Designing an antibody Fv against an Ilumatobacter SRPBCC domain protein

The target is an SRPBCC domain-containing protein from Ilumatobacter sp., possibly a single domain of it: MSAAGRAVSPVDVTTVVELTVEIDAPPAAVYDLWTTADGLCAWWGVAASVDVRVGGSIEVDIDGEHVMIGEFLELDPPHRLAMTFGWRDGELPPGASTVEVTFDPRAGGGTTVTLRHAGLPVDFVDSHVRGWAHFLGEPFHRAGSA

The starting Fv has these VH and VL sequences: VH: QVQLVQSGAEVKKPGSSVKVSCKASGGSINNFAISWVRQAPGQGLEWMGWIIPLYGVTNYAQKFQGRVIITADESSNTAYMELNSLKSEDTAVYYCAKRNIGKPETEEEEEERYRGIWGQGTMVTVSS VL: DIVLTQTPLSLPVSLGDQASISCRSSQSLGDYFGFSEFHWYLQKPGQSPKLLIYKVSNRLSGVPDRFSGSGSGTDFTLKISRVEAEDLGVYFCSQIGLGQRTTFGAGTKLELK

The two are predicted to dock like this:
Amino acid sequence: MSAAGRAVSPVDVTTVVELTVEIDAPPAAVYDLWTTADGLCAWWGVAASVDVRVGGSIEVDIDGEHVMIGEFLELDPPHRLAMTFGWRDGELPPGASTVEVTFDPRAGGGTTVTLRHAGLPVDFVDSHVRGWAHFLGEPFHRAGSA
Amino acid sequence: QVQLVQSGAEVKKPGSSVKVSCKASGGSINNFAISWVRQAPGQGLEWMGWIIPLYGVTNYAQKFQGRVIITADESSNTAYMELNSLKSEDTAVYYCAKRNIGKPETEEEEEERYRGIWGQGTMVTVSS
Amino acid sequence: DIVLTQTPLSLPVSLGDQASISCRSSQSLGDYFGFSEFHWYLQKPGQSPKLLIYKVSNRLSGVPDRFSGSGSGTDFTLKISRVEAEDLGVYFCSQIGLGQRTTFGAGTKLELK
């Protein structure tokens, strides 16, 4: 069976960003960091607004200028969420990509958080790897320790 | 039009603290991100941190983390920068600068956002 | 943190000369969700810095069209097509990046020969 005559889109091959981090907090507390305005502002934004239901909106103002706009696709607290993802202003508009996050308990306490960001055009992959690595690094660990 | 007016020059001893004020007029500090930037004599510019008074959040440059405290007082429309444990290397002119928060709706608003109005600067001299 | 390296640090000119100032970023600007912004400032003696060019190439109102900015990624350039006396001073490049964290280049002193 040959792939001859079928184009493989760079988006289909290279669109998934995946990061895994470990946080010293129980899954429910870490889940709240993604589903409350105070939680989102502890690691990601300077202001946030959330309507925590399937079809509800999530908006995060990162720095007084750049606003992420999403819509919840799945909510399974404290284990999993999924949302659409995009920037209010720019070339990756709301609805153009999706973010899935899982929150798995660790033996001995804590949570393994896995983020998958799919549907990114290839030109946005590196910037979003770096963006997620930054915020899910020191800021997220600090917020989980509170 | 927005203006930022800073407190006057200060002479300080090593180990002490300084608190520089930055009073806004022509606009509410709740519309701004206020950055603090310093410049040692004959040297370049060094960003120290910012505050967004509307949200009550700060972000500090790593070099100054633990020594700098940036605050704002909405009632007096004034931002403050306090630098503790002063050393002679902290001798510099300290500037506040503003940038509008929020999305600009017009070209005029966009330009105003980036214009980056700066205060006149406050000389802080640290000498024994 | 992002480091901005300006060259040259001193640029002696005659009035009417073309001047070119380079600023190189230690990381590609736009890699942190695409948020990084790049600006040029002029500081005259005894004054605070003043914005000239925002977002790489946009001249602030009142800035003469002899100033132009260009660049992307890691390499940025400010050009002055015909230097006038009022253009003398120190030019700083600046970036505002992730979390509105700011860095500056060391400055380029534009001065008469």

The site on the target combines helical residues, including R130, G131, H134 and F135, with strand residues V46 and W87 and loops bearing the acidic D63, E65 and D89. All structures and outcomes here are computed, and none is measured. Residues are numbered sequentially along each chain, and antibody residues carry a VH or VL prefix. Each design is made from, and compared with, the best one so far, called the reference.

What does VH V57L do in CDR-H2? It is computed to be unfavorable. VH V57 rests against target V46, whereas the leucine design has no reliable pose. Both side chains are hydrophobic, so the longer reach or different branching of leucine may be the difficulty.

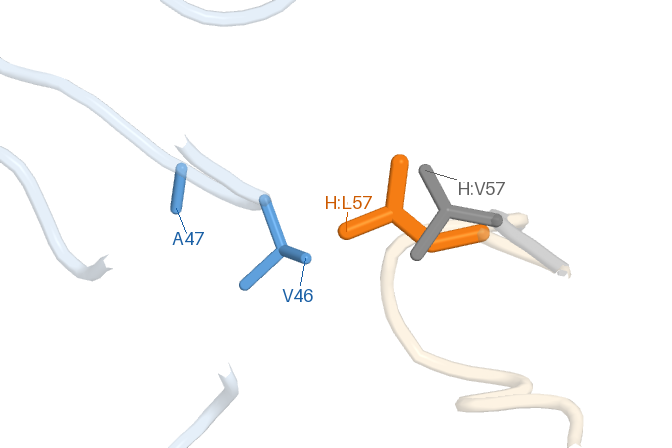
VH V57L is overlaid on the reference pose near target V46 and A47, with the old side chain gray, the new one orange and target residues blue. Dashes in these pictures mark polar contacts in a single prediction; a bond that most other predictions lack is treated as absent in the text.

How does VL F33V fare in CDR-L1? This edit is computed to be strongly unfavorable. VL F33 nestles among target W87, H128, G131, W132 and F135, and forms a backbone-to-backbone hydrogen bond with target S127. With valine, the complex cannot be placed with confidence. A short, branched side chain probably cannot fill this largely aromatic pocket.

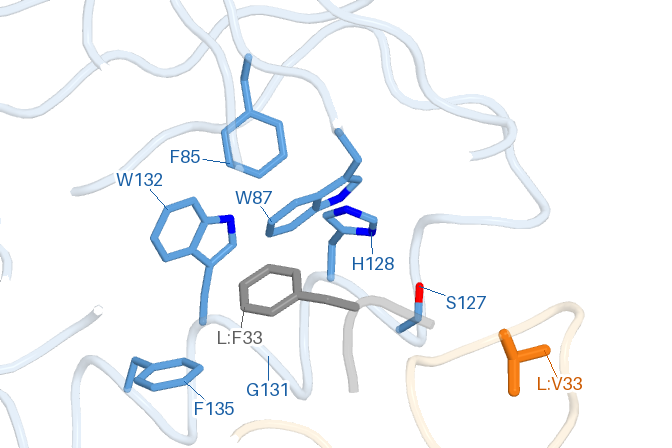
VL F33V is overlaid on the reference pose among target W87, H128, W132 and F135.

What about VH R113I in CDR-H3? The result is computed to be unfavorable. The arginine lies against target E65 and forms a salt bridge with it, while the isoleucine design has no dependable pose. Isoleucine offers the carboxylate neither charge nor hydrogen bonds, which likely accounts for the setback.

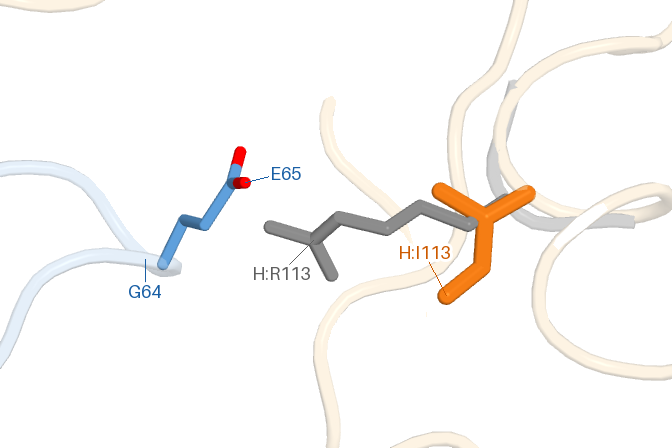
VH R113I is overlaid on the reference pose beside target G64 and E65.

And a polar residue in CDR-L1, through VL F33S? It is computed to be unfavorable, and the binding mode becomes uncertain. Serine presumably leaves empty the space the ring occupies between target W87, W132 and F135. The contacts do not explain why it costs less than valine.

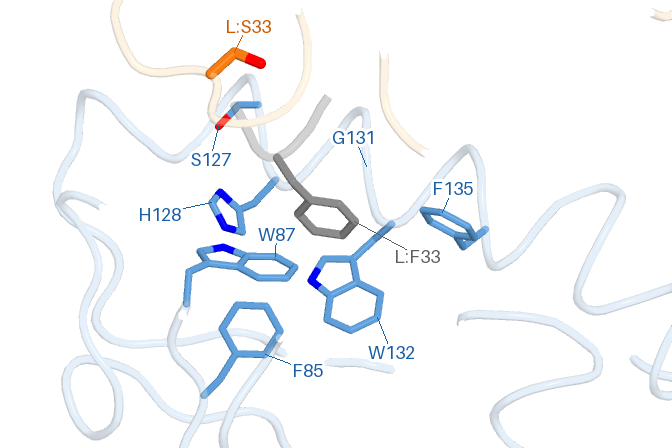
VL F33S is overlaid on the reference pose near target W87, W132 and F135.

What follows from VL G99L in CDR-L3? This design is computed to be favorable and becomes the reference. The glycine only grazes target D63, but leucine reaches target F135, and VL Y32 gains a contact with target G131. The likely benefit is that a hydrophobic side chain now covers aromatic surface that glycine cannot reach.

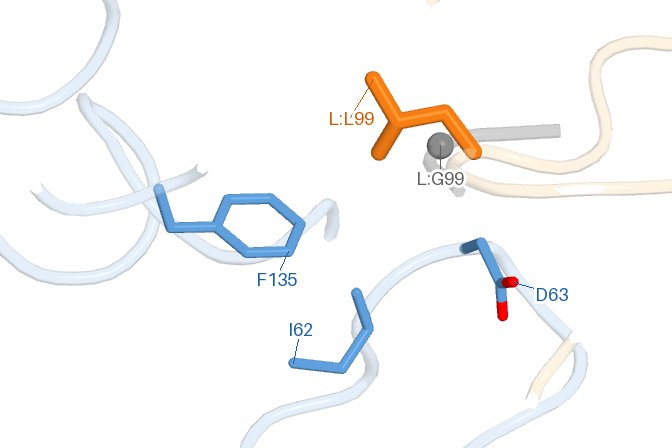
VL G99L is shown with target I62, D63 and F135.

With that leucine in place, how does VL F35N compare? It is computed to be strongly unfavorable. VL F35, in CDR-L1, leans on target I62, H66 and W87, and no trustworthy pose emerges with asparagine. A small polar amide seems a poor substitute for a ring against this mostly nonpolar patch.

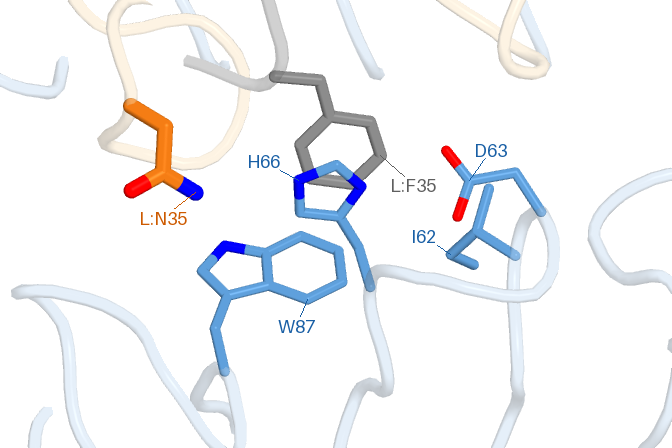
VL F35N is overlaid on the reference pose near target I62, H66 and W87.

What happens with VL Q100S in CDR-L3? The edit is computed to be very unfavorable. In the reference, the glutamine hydrogen-bonds to target D63 and lies against both D63 and E65. The serine design has no well-defined pose. Serine can also donate a hydrogen bond, but it may be too short to reach the acidic loop.

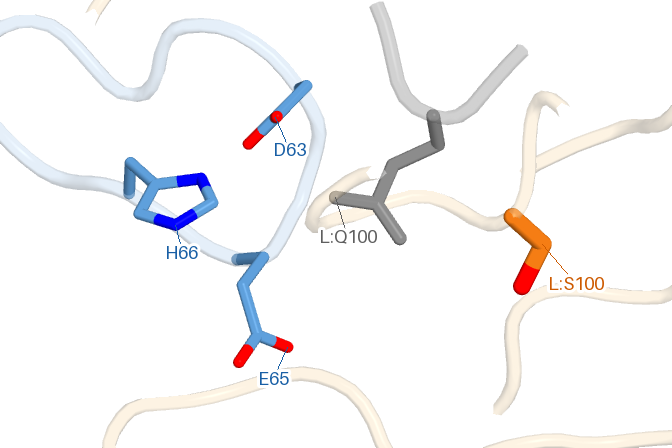
VL Q100S is overlaid on the reference pose beside target D63, E65 and H66.

What is the effect of adding a hydroxyl with VL F35Y? It is computed to be strongly unfavorable, again without a credible pose. The phenylalanine's setting against target I62, H66 and W87 may leave no room for the hydroxyl, or no partner for it. Taken with asparagine, this suggests that the position needs a nonpolar side chain of closely matched shape.

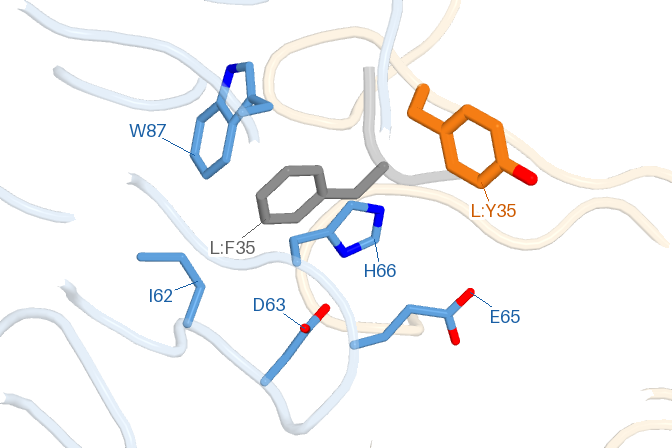
VL F35Y is shown with target I62, H66 and W87.

Where does VL F33T leave the design? Threonine is computed to be highly unfavorable, and the model cannot settle on a pose. It is shaped much like valine, and probably falls just as short of the target W87, W132 and F135 rings that phenylalanine touches.

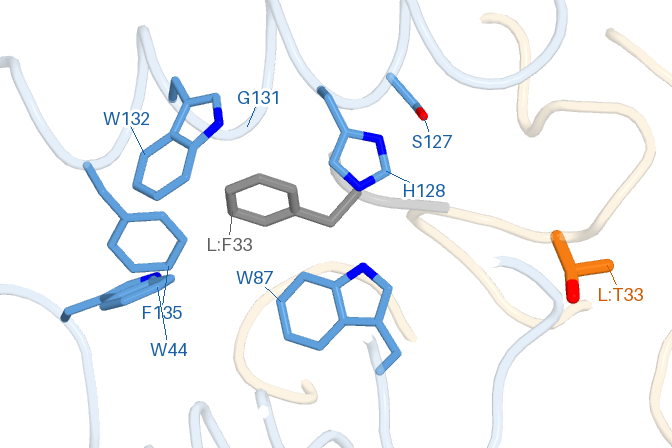
VL F33T is overlaid on the reference pose among target W87, H128, W132 and F135.

And removing the side chain altogether, with VL F33G? This is computed to be strongly unfavorable, with no reliable pose. Glycine could in principle keep the backbone hydrogen bond to target S127, but it leaves the pocket vacant and may loosen the loop. Every smaller replacement tried here does worse than phenylalanine, pointing to the bulk of the ring as the important feature.

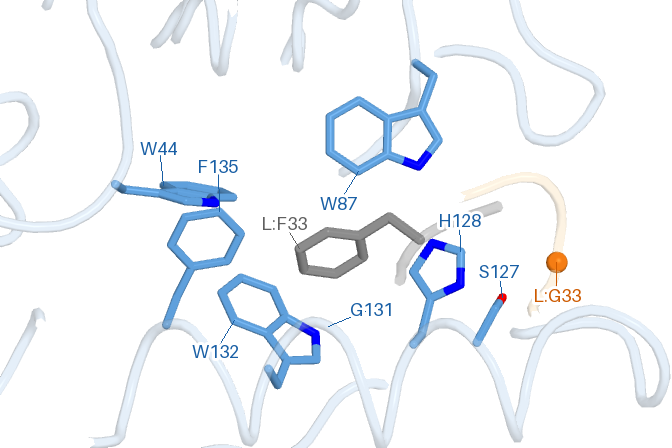
VL F33G is overlaid on the reference pose near target W87, S127, W132 and F135.

How does the interface respond to VH Y55D in CDR-H2? The change is computed to be very unfavorable. In the reference, the tyrosine covers target V46 and A47 and hydrogen-bonds to target D61. The aspartate design cannot be positioned reliably. It gives up the ring and would bring a negative charge toward target D61, and either could contribute.

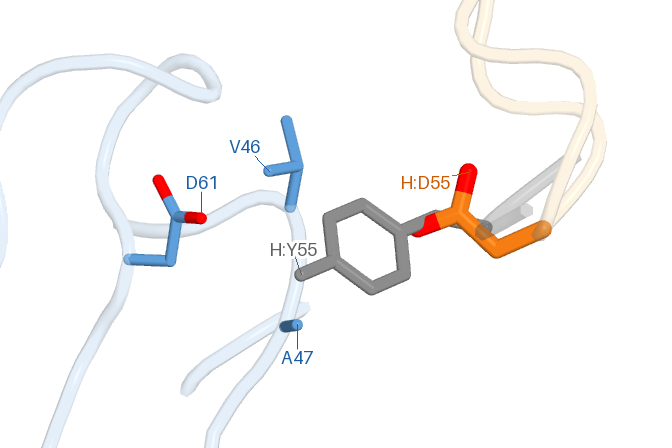
VH Y55D is overlaid on the reference pose near target V46, A47 and D61.

What comes of VL Y32L in CDR-L1? It is computed to be strongly favorable, and this design, which keeps VL G99L, becomes the reference. Leucine touches the same target residues as tyrosine, R130, G131 and H134, so the local contacts alone do not explain the gain.

The differences appear elsewhere. VH I52 now meets target D63, VH G102 forms a backbone-to-backbone hydrogen bond with target G64, and VL L29 reaches target D123. Meanwhile, VH Y55 loses its hydrogen bond to target D61, VL F35 parts from target I62, and VL L98 parts from target H134. One reading is that the smaller side chain lets the whole Fv settle into a better fit.

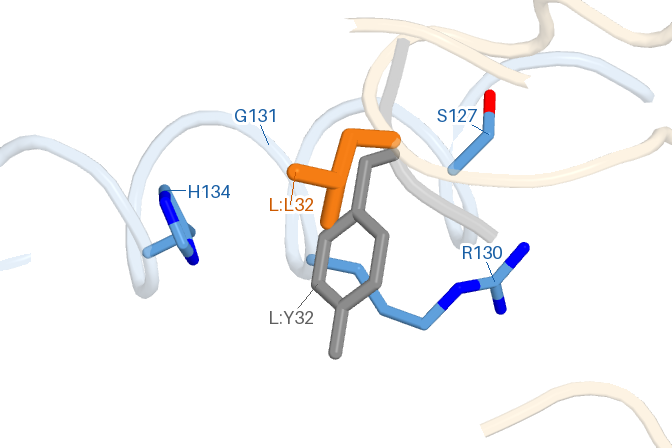
VL Y32L is shown with target S127, R130, G131 and H134.

What does VL G30N do in the same loop? This design is computed to be unfavorable. Asparagine keeps the backbone hydrogen bond that glycine makes to target R130, but adds no contact, and neighboring VL L29 loses touch with target D123. Glycine may permit a loop shape that a side chain disturbs.

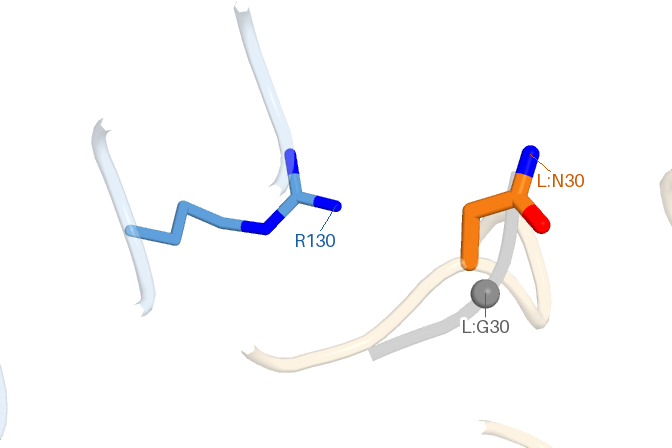
VL G30N is shown beside target R130.

How does VL L99T compare with the reference? It is computed to be strongly unfavorable. Here the leucine sits against target H134 and F135, while its backbone hydrogen-bonds to target D63. Threonine merely brushes target H134. VL D31 gains a salt bridge with target R130, but the VH I52 contact with target D63, the VL L29 contact with target D123 and the VL G30 hydrogen bond to target R130 all disappear. Like glycine, threonine seems too short to reach target F135.

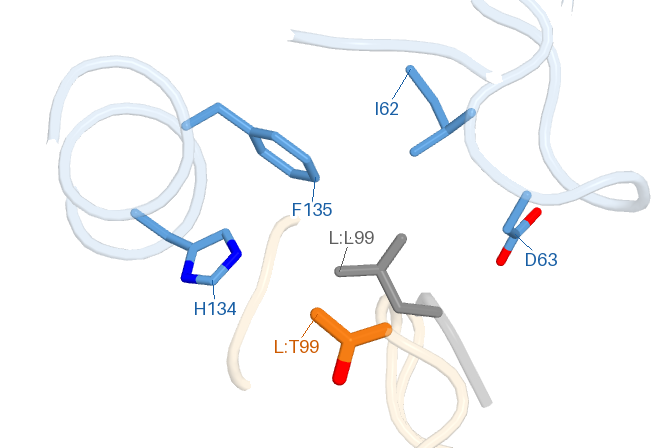
VL L99T is shown with target I62, D63, H134 and F135.

The best design overall carries VL Y32L + G99L. It is computed to be far more favorable than the start, and its predicted interface is confident.

Its sequences are: VH: QVQLVQSGAEVKKPGSSVKVSCKASGGSINNFAISWVRQAPGQGLEWMGWIIPLYGVTNYAQKFQGRVIITADESSNTAYMELNSLKSEDTAVYYCAKRNIGKPETEEEEEERYRGIWGQGTMVTVSS VL: DIVLTQTPLSLPVSLGDQASISCRSSQSLGDLFGFSEFHWYLQKPGQSPKLLIYKVSNRLSGVPDRFSGSGSGTDFTLKISRVEAEDLGVYFCSQIGLLQRTTFGAGTKLELK

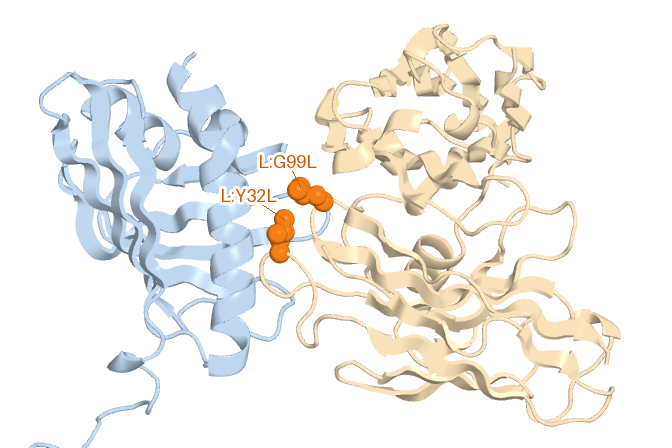
The whole final complex is shown with the target pale blue, the binder pale orange and the side chains that differ from the start as orange spheres.

Against this target, the predictions favor a closely fitted nonpolar center supplied by VL. They favor phenylalanine at VL 33, in the pocket lined by target W87, H128, W132 and F135, and at VL 35, against target H66 and W87. Leucine is preferred at VL 99, where it reaches target H134 and F135, and at VL 32, along the helix at target R130 and G131. Glycine suits VL 30, whose backbone binds target R130 in the model.

Around that center, the predictions favor long polar or positive side chains facing the acidic loop: arginine at VH 113 and glutamine at VL 100, both engaging target E65 in the final design. VH R99 and VH K103 also form modelled salt bridges, with target E65 and D89 respectively, though neither is tested by an edit. Over target V46, tyrosine at VH 55 and valine at VH 57 are preferred.

The changes to avoid, by these predictions, are shrinking VL F33, VL L99 or VL Q100, adding polarity at VL F35, replacing VL G30 with asparagine, lengthening VH V57, removing the charge of VH R113 and placing an acid at VH 55.